# Designing a minibinder for SlyA

The target is the transcriptional regulator SlyA from Lachnospiraceae.

Target sequence: MQDTNNQNAPLELGRLIHILSCKMKCQNDCYTILEDSDLTPVQQQLLKFILLESAHKPIFQRDIEEAFQIRRSTVTGIIKLIEQKGYITRTSVESDARLKQLVPTEKAEALRPRIVEHIKKCEAALSAGIPDDKLHVCREVLCQMLDNLAASKCNCTDNKKEA

Starting binder: GKPLSQEEAMRVADRAEEIIDEVARENGYPPPGYESYQLIDFEYDPENGYVAVEPRKPEYEPLAREIAERIEEELDVVVEREGSKYVVWSN

The predicted pose of the binder on its target:
């Protein structure tokens, strides 16, 4: 019996998460939701977030800033483009005029079935051959990891270096 | 410089968003998408005819400059540096 592989150590969790993220993005089916849309891919990603999260709670610009780690001014610019194309409205909250709730329009709601179907395709590919009980545990663990990073004041600045 | 019209600003902003992603990818940065805005800040204010890009860190200055040059060439606009920002003006 020959052992020529001395690299049997499991990959670090951070490295696994990074590799998964890259592979998901390289598969266009997971990144580009709508091929013939007047929305750019980033606009589609933000609209998807707004559509799905609005079903559970009011969504504000700061929710996008936190979820995507993008500066407020940039989020505002992209949101204005989405609004001008008729997919969302920005509504002031009476208790604080500085708060702008992002509300999907009927035009955006019409896209929901296609967005949901796209998500189902991507989730099915990711979870293929994995039992539901393991997927449940996996989600719990990943959520705990997210909580751990929030408590440690995660600095998500881009550390990519030129070679 | 001469501010962009509201219609110009929207077209410029929409295309600039794509250019940011394209140039970042050409320069070997992570896969395209919202992560491009972790390198480059983007501003869009159509009421004032204002579109701008800015490197988020000094190390991204060459990337911001290439983006600004591409915007100027492709969209027939004038892009001028104002501090750390590349501001787009009507030609």
């Amino acid at each position: 019996m020959q052992d020529t592989n001395n690299q049997n150590a499991p990959l670090e969790l951070g490295r696994l998460i990074h590799i998964l993220s890259c592979k998901m993005k390289c598969q266009n089916d997971c990144y580009t939701i709508l091929e013939d849309s007047d929305l750019t891919p980033v606009q589609q990603q933000l609209l998807k977030f707004i559509l799905l999260e609005s079903a559970h709670k009011p969504i504000f610009q700061r929710d996008i800033e936190e979820a995507f780690q993008i500066r407020r001014s940039t989020v505002t610019g992209i949101i204005k483009l989405i609004e001008q194309k008729g997919y969302i409205t920005r509504t002031s909250v009476e208790s604080d005029a500085r708060l702008k709730q992002l509300v999907p329009t009927e035009k955006a709601e019409a896209l929901r079935p296609r967005i949901v179907e796209h998500i189902k395709k991507c989730e099915a590919a990711l979870s293929a051959g994995i039992p539901d009980d393991k997927l449940h545990v996996c989600r719990e663990v990943l959520c705990q990891m997210l909580d751990n990073l929030a408590a440690s004041k995660c600095n998500c600045t881009d550390n990519k270096k030129e070679a | 410089g001469k501010p962009l019209s509201q219609e110009e600003a929207m077209r410029v902003a929409d295309r600039a968003e794509e250019i940011i992603d394209e140039v970042a990818r050409e320069n070997g940065y992570p896969p395209p998408g919202y992560e491009s805005y972790q390198l480059i800040d983007f501003e869009y204010d159509p009421e004032n005819g204002y579109v701008a890009v800015e490197p988020r860190k000094p190390e991204y200055e060459p990337l911001a400059r290439e983006i600004a040059e591409r915007i100027e060439e492709e969209l027939d606009v004038v892009v001028e540096r104002e501090g750390s920002k590349y501001v787009v003006w009507s030609n």

All structures and binding effects here are computed, not measured.

## Round 1: tyrosine in place of Arg56

Problem: Binder loop residue Arg56 hydrogen-bonds to target Gln69's backbone and lies against the like-charged Arg71. Does tyrosine improve predicted affinity?

Solution: No, it is steady. Tyrosine rests against target Arg71 and forms a backbone hydrogen bond with it. Charge relief may offset the lost Gln69 bond.

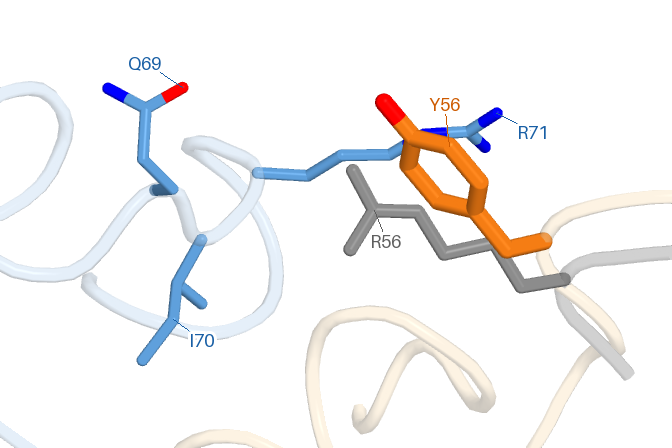
Tyrosine replaces Arg56 near target Gln69, Ile70 and Arg71, with the old side chain gray, the new orange and the target blue. In every panel, a dashed line is a polar contact in that particular model; a bond that most other predictions lack is treated as absent in the text.

## Round 2: glutamine in place of Glu43

Problem: Glu43, on the binder's first strand, grazes target Ser73. Would glutamine be a predicted upgrade?

Solution: No, a large downgrade. The variant cannot be placed reliably on the target, and so slight a contact does not explain why.

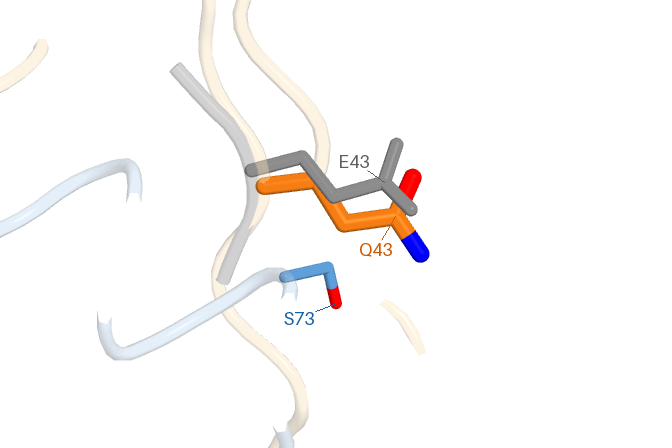
Glutamine replaces Glu43 near target Ser73, overlaid on the earlier pose.

## Round 3: phenylalanine in place of Tyr60

Problem: Tyr60, in the binder's third helix, makes no lasting target contact. Is phenylalanine expected to at least equal the current lead?

Solution: Yes, it matches it. Binder Pro31 picks up target Cys22, but phenylalanine stays off the interface, so the hydroxyl seems dispensable.

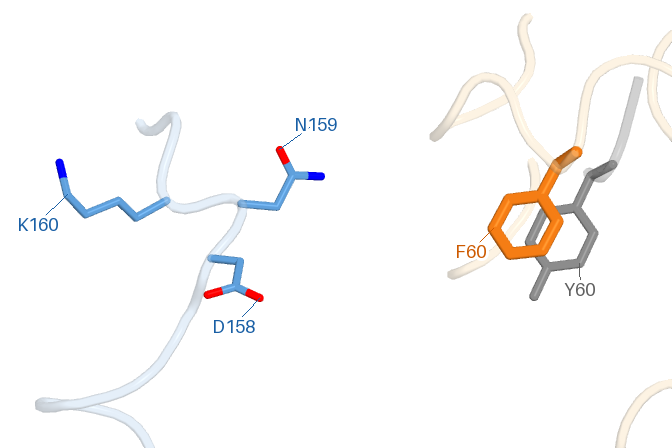
Phenylalanine replaces Tyr60, shown with target Asp158, Asn159 and Lys160.

## Round 4: leucine in place of Asp21

Problem: Asp21, in the binder's first helix, has no stable target partner. With leucine, do we lose predicted affinity?

Solution: No, we gain it. Leucine nestles against target Pro41 and Val42, probably burying nonpolar surface that suits a carboxylate poorly. Binder Tyr34 adds a backbone hydrogen bond with target Gln45. This variant becomes the current lead.

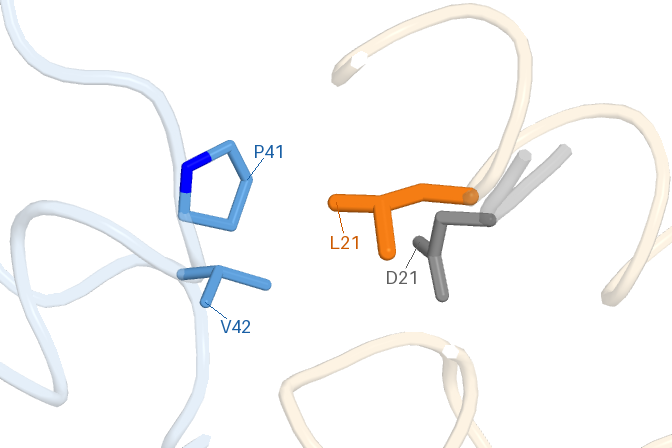
Leucine replaces Asp21 near target Pro41 and Val42.

## Round 5: glycine in place of Asp41

Problem: Asp41, on the binder's first strand, forms a salt bridge with target Arg71. Does glycine improve computed affinity?

Solution: No, it holds steady. Glycine only brushes target Arg71 and Thr74, but binder Glu54 now pairs with Arg71, perhaps compensating.

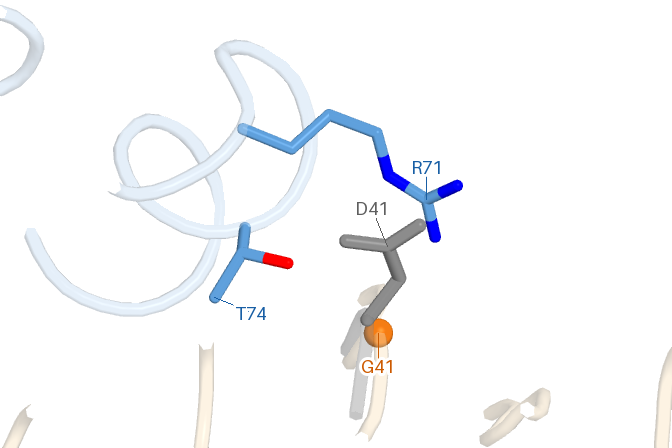
Glycine replaces Asp41 near target Arg71 and Thr74.

## Round 6: alanine in place of Phe42

Problem: Binder strand residue Phe42 contacts target Ile78 and Leu81 and makes a backbone hydrogen bond with Thr74. Would alanine be a predicted upgrade?

Solution: No, a severe downgrade. The backbone bond survives, but the nonpolar contacts vanish, the pose shifts, and binder Tyr44 loses target Lys80 and Gln84. The ring likely anchors the strand.

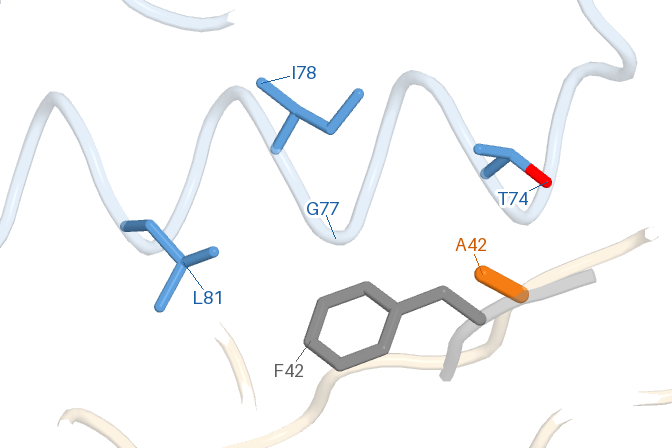
Alanine replaces Phe42 near target Thr74, Gly77, Ile78 and Leu81.

## Round 7: aspartate in place of Glu35

Problem: Glu35, in the binder's second helix, forms a salt bridge with target Lys25. Is aspartate expected to do at least as well?

Solution: No, it falls short. The bridge persists, while binder Tyr34 loses target Ile70. The cause is not evident from these contacts.

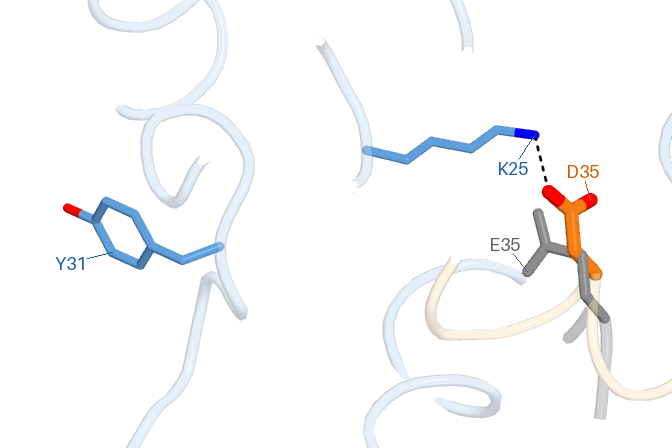
Aspartate replaces Glu35 near target Lys25 and Tyr31.

## Round 8: phenylalanine in place of Tyr44

Problem: Binder strand residue Tyr44 lies across target Gly77, Lys80, Leu81 and Gln84, hydrogen-bonding to Gln84. With phenylalanine, do we lose predicted affinity?

Solution: Yes, it falls. The ring keeps its other partners but loses target Gln84, suggesting that the hydroxyl matters. Binder Met10 also leaves target Lys85.

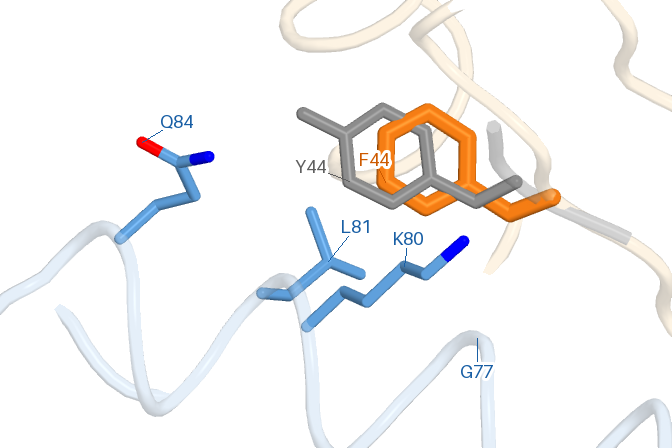
Phenylalanine replaces Tyr44 near target Gly77, Lys80, Leu81 and Gln84.

## Round 9: histidine in place of Glu43

Problem: Binder Glu43 only skims target Ser73. Does histidine improve modelled affinity?

Solution: No, it is steady. Histidine skims the same serine. A negative charge therefore seems unnecessary here, leaving the glutamine result unexplained.

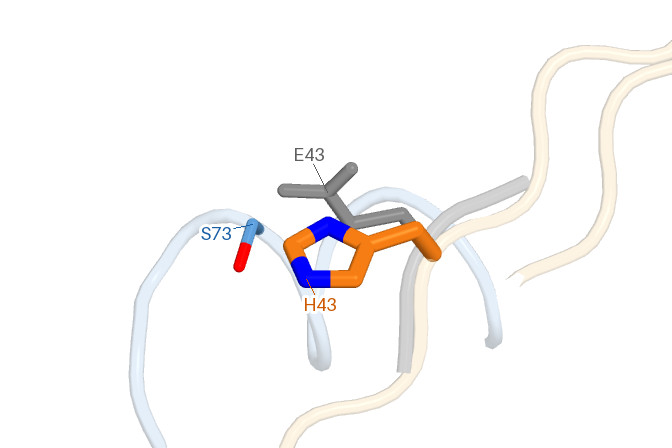
Histidine replaces Glu43 near target Ser73.

## Round 10: methionine in place of Asp45

Problem: Asp45, on the binder's first strand, forms a salt bridge with target Lys80. Would methionine be a predicted upgrade?

Solution: No, more of a wash. Methionine scarcely reaches the lysine. The bridge probably adds little, as is common when water competes for the charges.

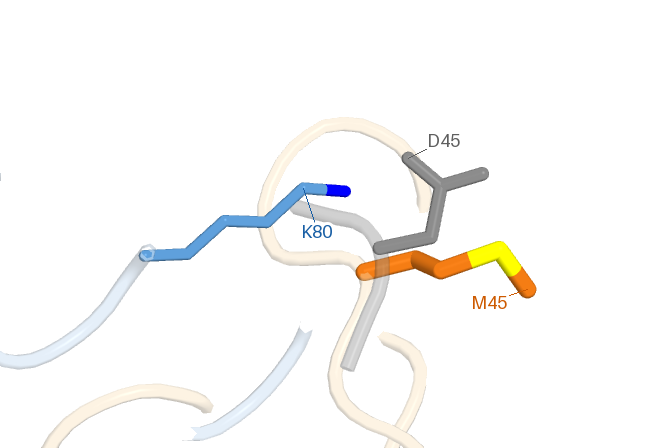
Methionine replaces Asp45 near target Lys80.

## Round 11: serine in place of Ala13

Problem: Ala13, in the binder's first helix, touches target Leu81. Is serine expected to clear the bar set by the current lead?

Solution: Yes, it matches it. Serine keeps the contact, apparently being small enough to fit. Target Leu81 gains binder Met10 as a neighbor and loses binder Phe42.

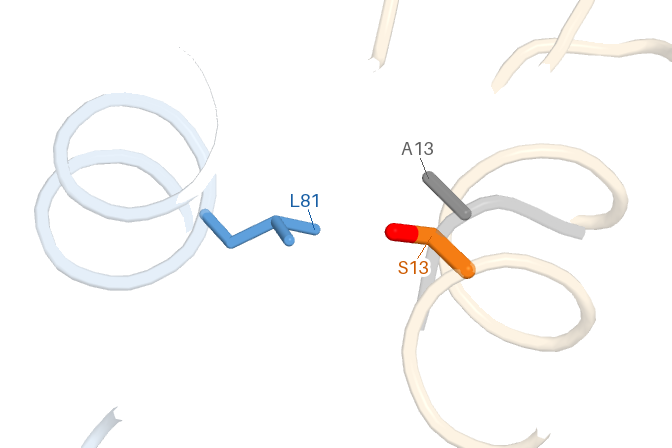
Serine replaces Ala13 near target Leu81.

## Round 12: asparagine in place of Glu17

Problem: Glu17, in the binder's first helix, hydrogen-bonds to target Thr40 and Gln43. With asparagine, do we lose predicted affinity?

Solution: No, it is kept. Asparagine still bonds to target Gln43 and sits against Thr40 and Val42, though binder Leu21 loses Val42. A neutral polar group seems sufficient.

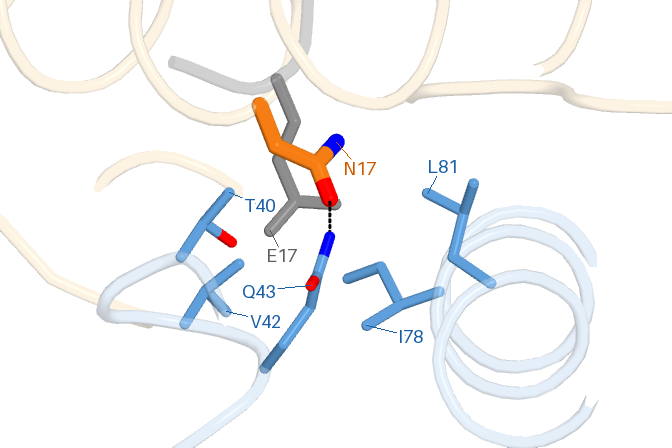
Asparagine replaces Glu17 near target Thr40, Val42 and Gln43.

## Round 13: glutamate in place of Tyr44

Problem: Binder Tyr44 covers target Gly77, Lys80 and Leu81 and bonds to Gln84. Does glutamate improve computed affinity?

Solution: No, it drops sharply. Glutamate touches target Gly77 and Leu81 and bonds to Ile78's backbone, but loses Lys80 and Gln84. Binder Ala13 and Phe42 also leave target Leu81. Putting a charge on this largely nonpolar patch probably compounds the lost Gln84 bond.

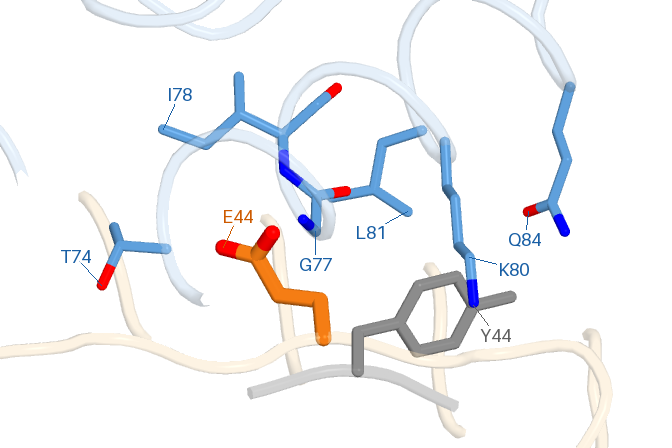
Glutamate replaces Tyr44 near target Gly77, Ile78, Lys80, Leu81 and Gln84.

## Round 14: serine in place of Glu35

Problem: Binder Glu35 pairs with target Lys25. Would serine be a predicted upgrade?

Solution: No, it is about even. Serine has no lasting target contact, so the bridge looks optional. Binder Tyr34 again loses target Ile70, so that loss alone cannot explain aspartate's poorer result.

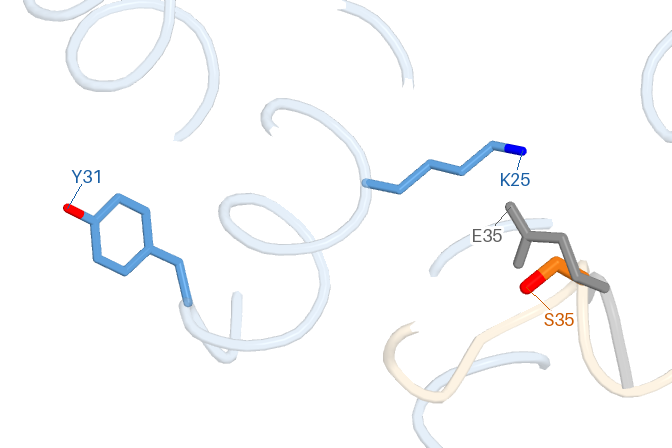
Serine replaces Glu35 near target Lys25 and Tyr31.

## Round 15: glutamine in place of Tyr34

Problem: Tyr34, in the binder's second helix, leans on target Phe68 and Ile70 and makes a backbone hydrogen bond with Gln45. Is glutamine expected to at least equal the current lead?

Solution: No, it falls short. Only the contact with target Phe68 remains. A slim polar chain probably covers this hydrophobic surface less well than a ring.

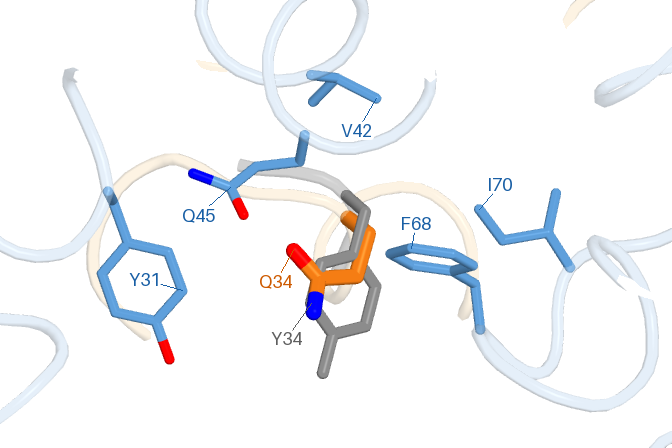
Glutamine replaces Tyr34 near target Gln45, Phe68 and Ile70.

## Round 16: tryptophan in place of Asp14

Problem: Asp14, in the binder's first helix, hydrogen-bonds to target Gln43 and forms a salt bridge with Lys85. With tryptophan, do we lose predicted affinity?

Solution: Yes, it falls. The ring rests on target Lys85, but both polar links disappear, and binder Leu21 loses target Pro41. Added bulk apparently cannot replace the carboxylate.

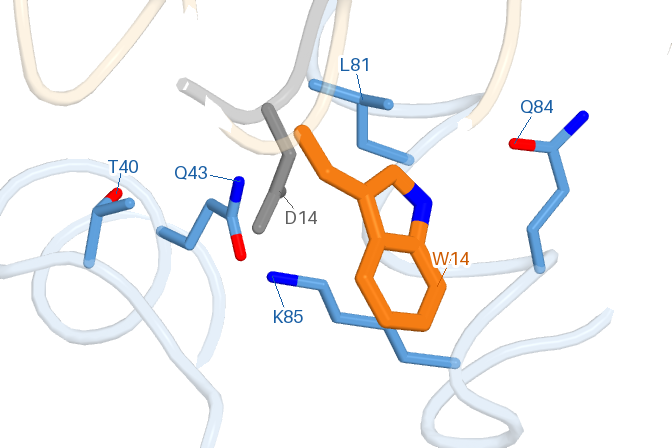
Tryptophan replaces Asp14 near target Gln43 and Lys85.

## Round 17: leucine in place of Asp14

Problem: Binder Asp14 links target Gln43 and Lys85. Does leucine improve modelled affinity?

Solution: No, it drops. Leucine reaches target Leu81, which binder Ala13 no longer touches, and makes neither polar link. As with tryptophan, losing those links is the likely cost.

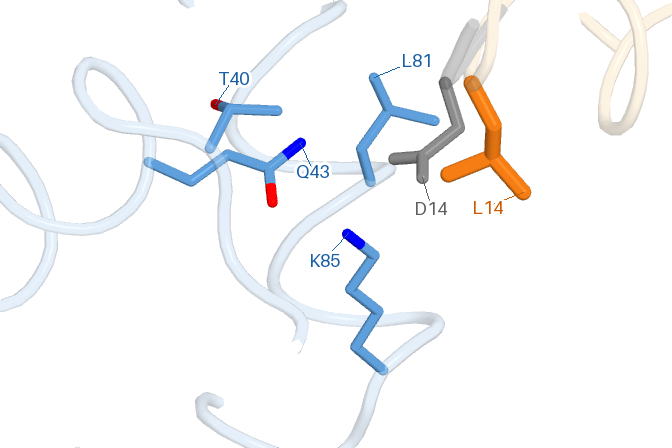
Leucine replaces Asp14 near target Gln43, Leu81 and Lys85.

## Round 18: methionine in place of Tyr37

Problem: Tyr37, in the binder's second helix, sits among target Val42, Ile70, Thr74 and Ile78. Would methionine be a predicted upgrade?

Solution: Yes, an upgrade, and it becomes the current lead. Methionine keeps all but target Ile78, while binder Phe42 gains target Thr74 and Gly77. The flexible chain may let that ring settle closer. The bridge from binder Asp45 to target Lys80 lapses.

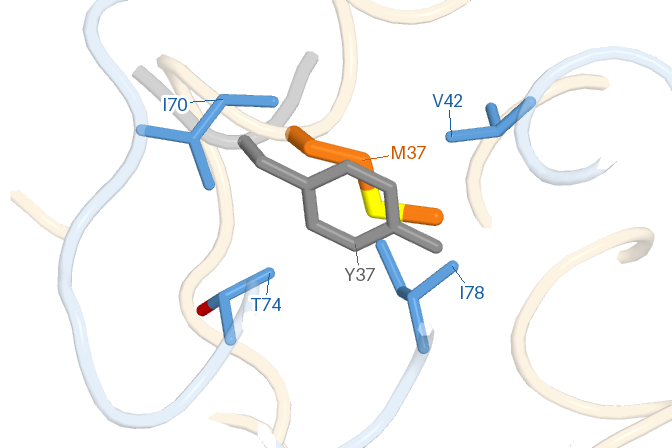
Methionine replaces Tyr37 near target Val42, Ile70, Thr74 and Ile78.

## The best design

Two mutations are carried forward: leucine in place of Asp21 and methionine in place of Tyr37. The result is predicted to bind far better than the starting design, with a confidently modelled interface.

Final binder: GKPLSQEEAMRVADRAEEIILEVARENGYPPPGYESMQLIDFEYDPENGYVAVEPRKPEYEPLAREIAERIEEELDVVVEREGSKYVVWSN

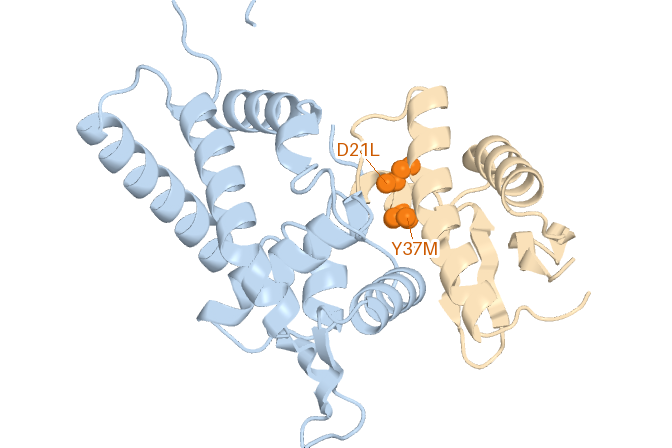
The final complex shows the target in pale blue, the binder in pale orange and the changed side chains as orange spheres.

## What SlyA wants from a binder

The predictions favor hydrophobic coverage. Binder Leu21 covers target Pro41 and Val42, and flexible Met37 fits against target Val42, Ile70 and Thr74. Aromatic rings suit binder Phe42, on target Ile78 and Leu81, and binder Tyr34, on target Phe68 and Ile70.

They also favor particular polar links. Binder Tyr44 offers both a ring and a hydroxyl for target Gln84, and Asp14 offers a carboxylate for target Gln43 and Lys85. The charges at binder positions 17, 35, 41, 45 and 56 each appear replaceable.

The predictions argue against shrinking binder Phe42, trading Tyr34 for a slim polar chain, removing Tyr44's hydroxyl or ring, and making position 14 hydrophobic. They also disfavor aspartate at binder position 35 and especially glutamine at 43, for reasons the contacts do not reveal.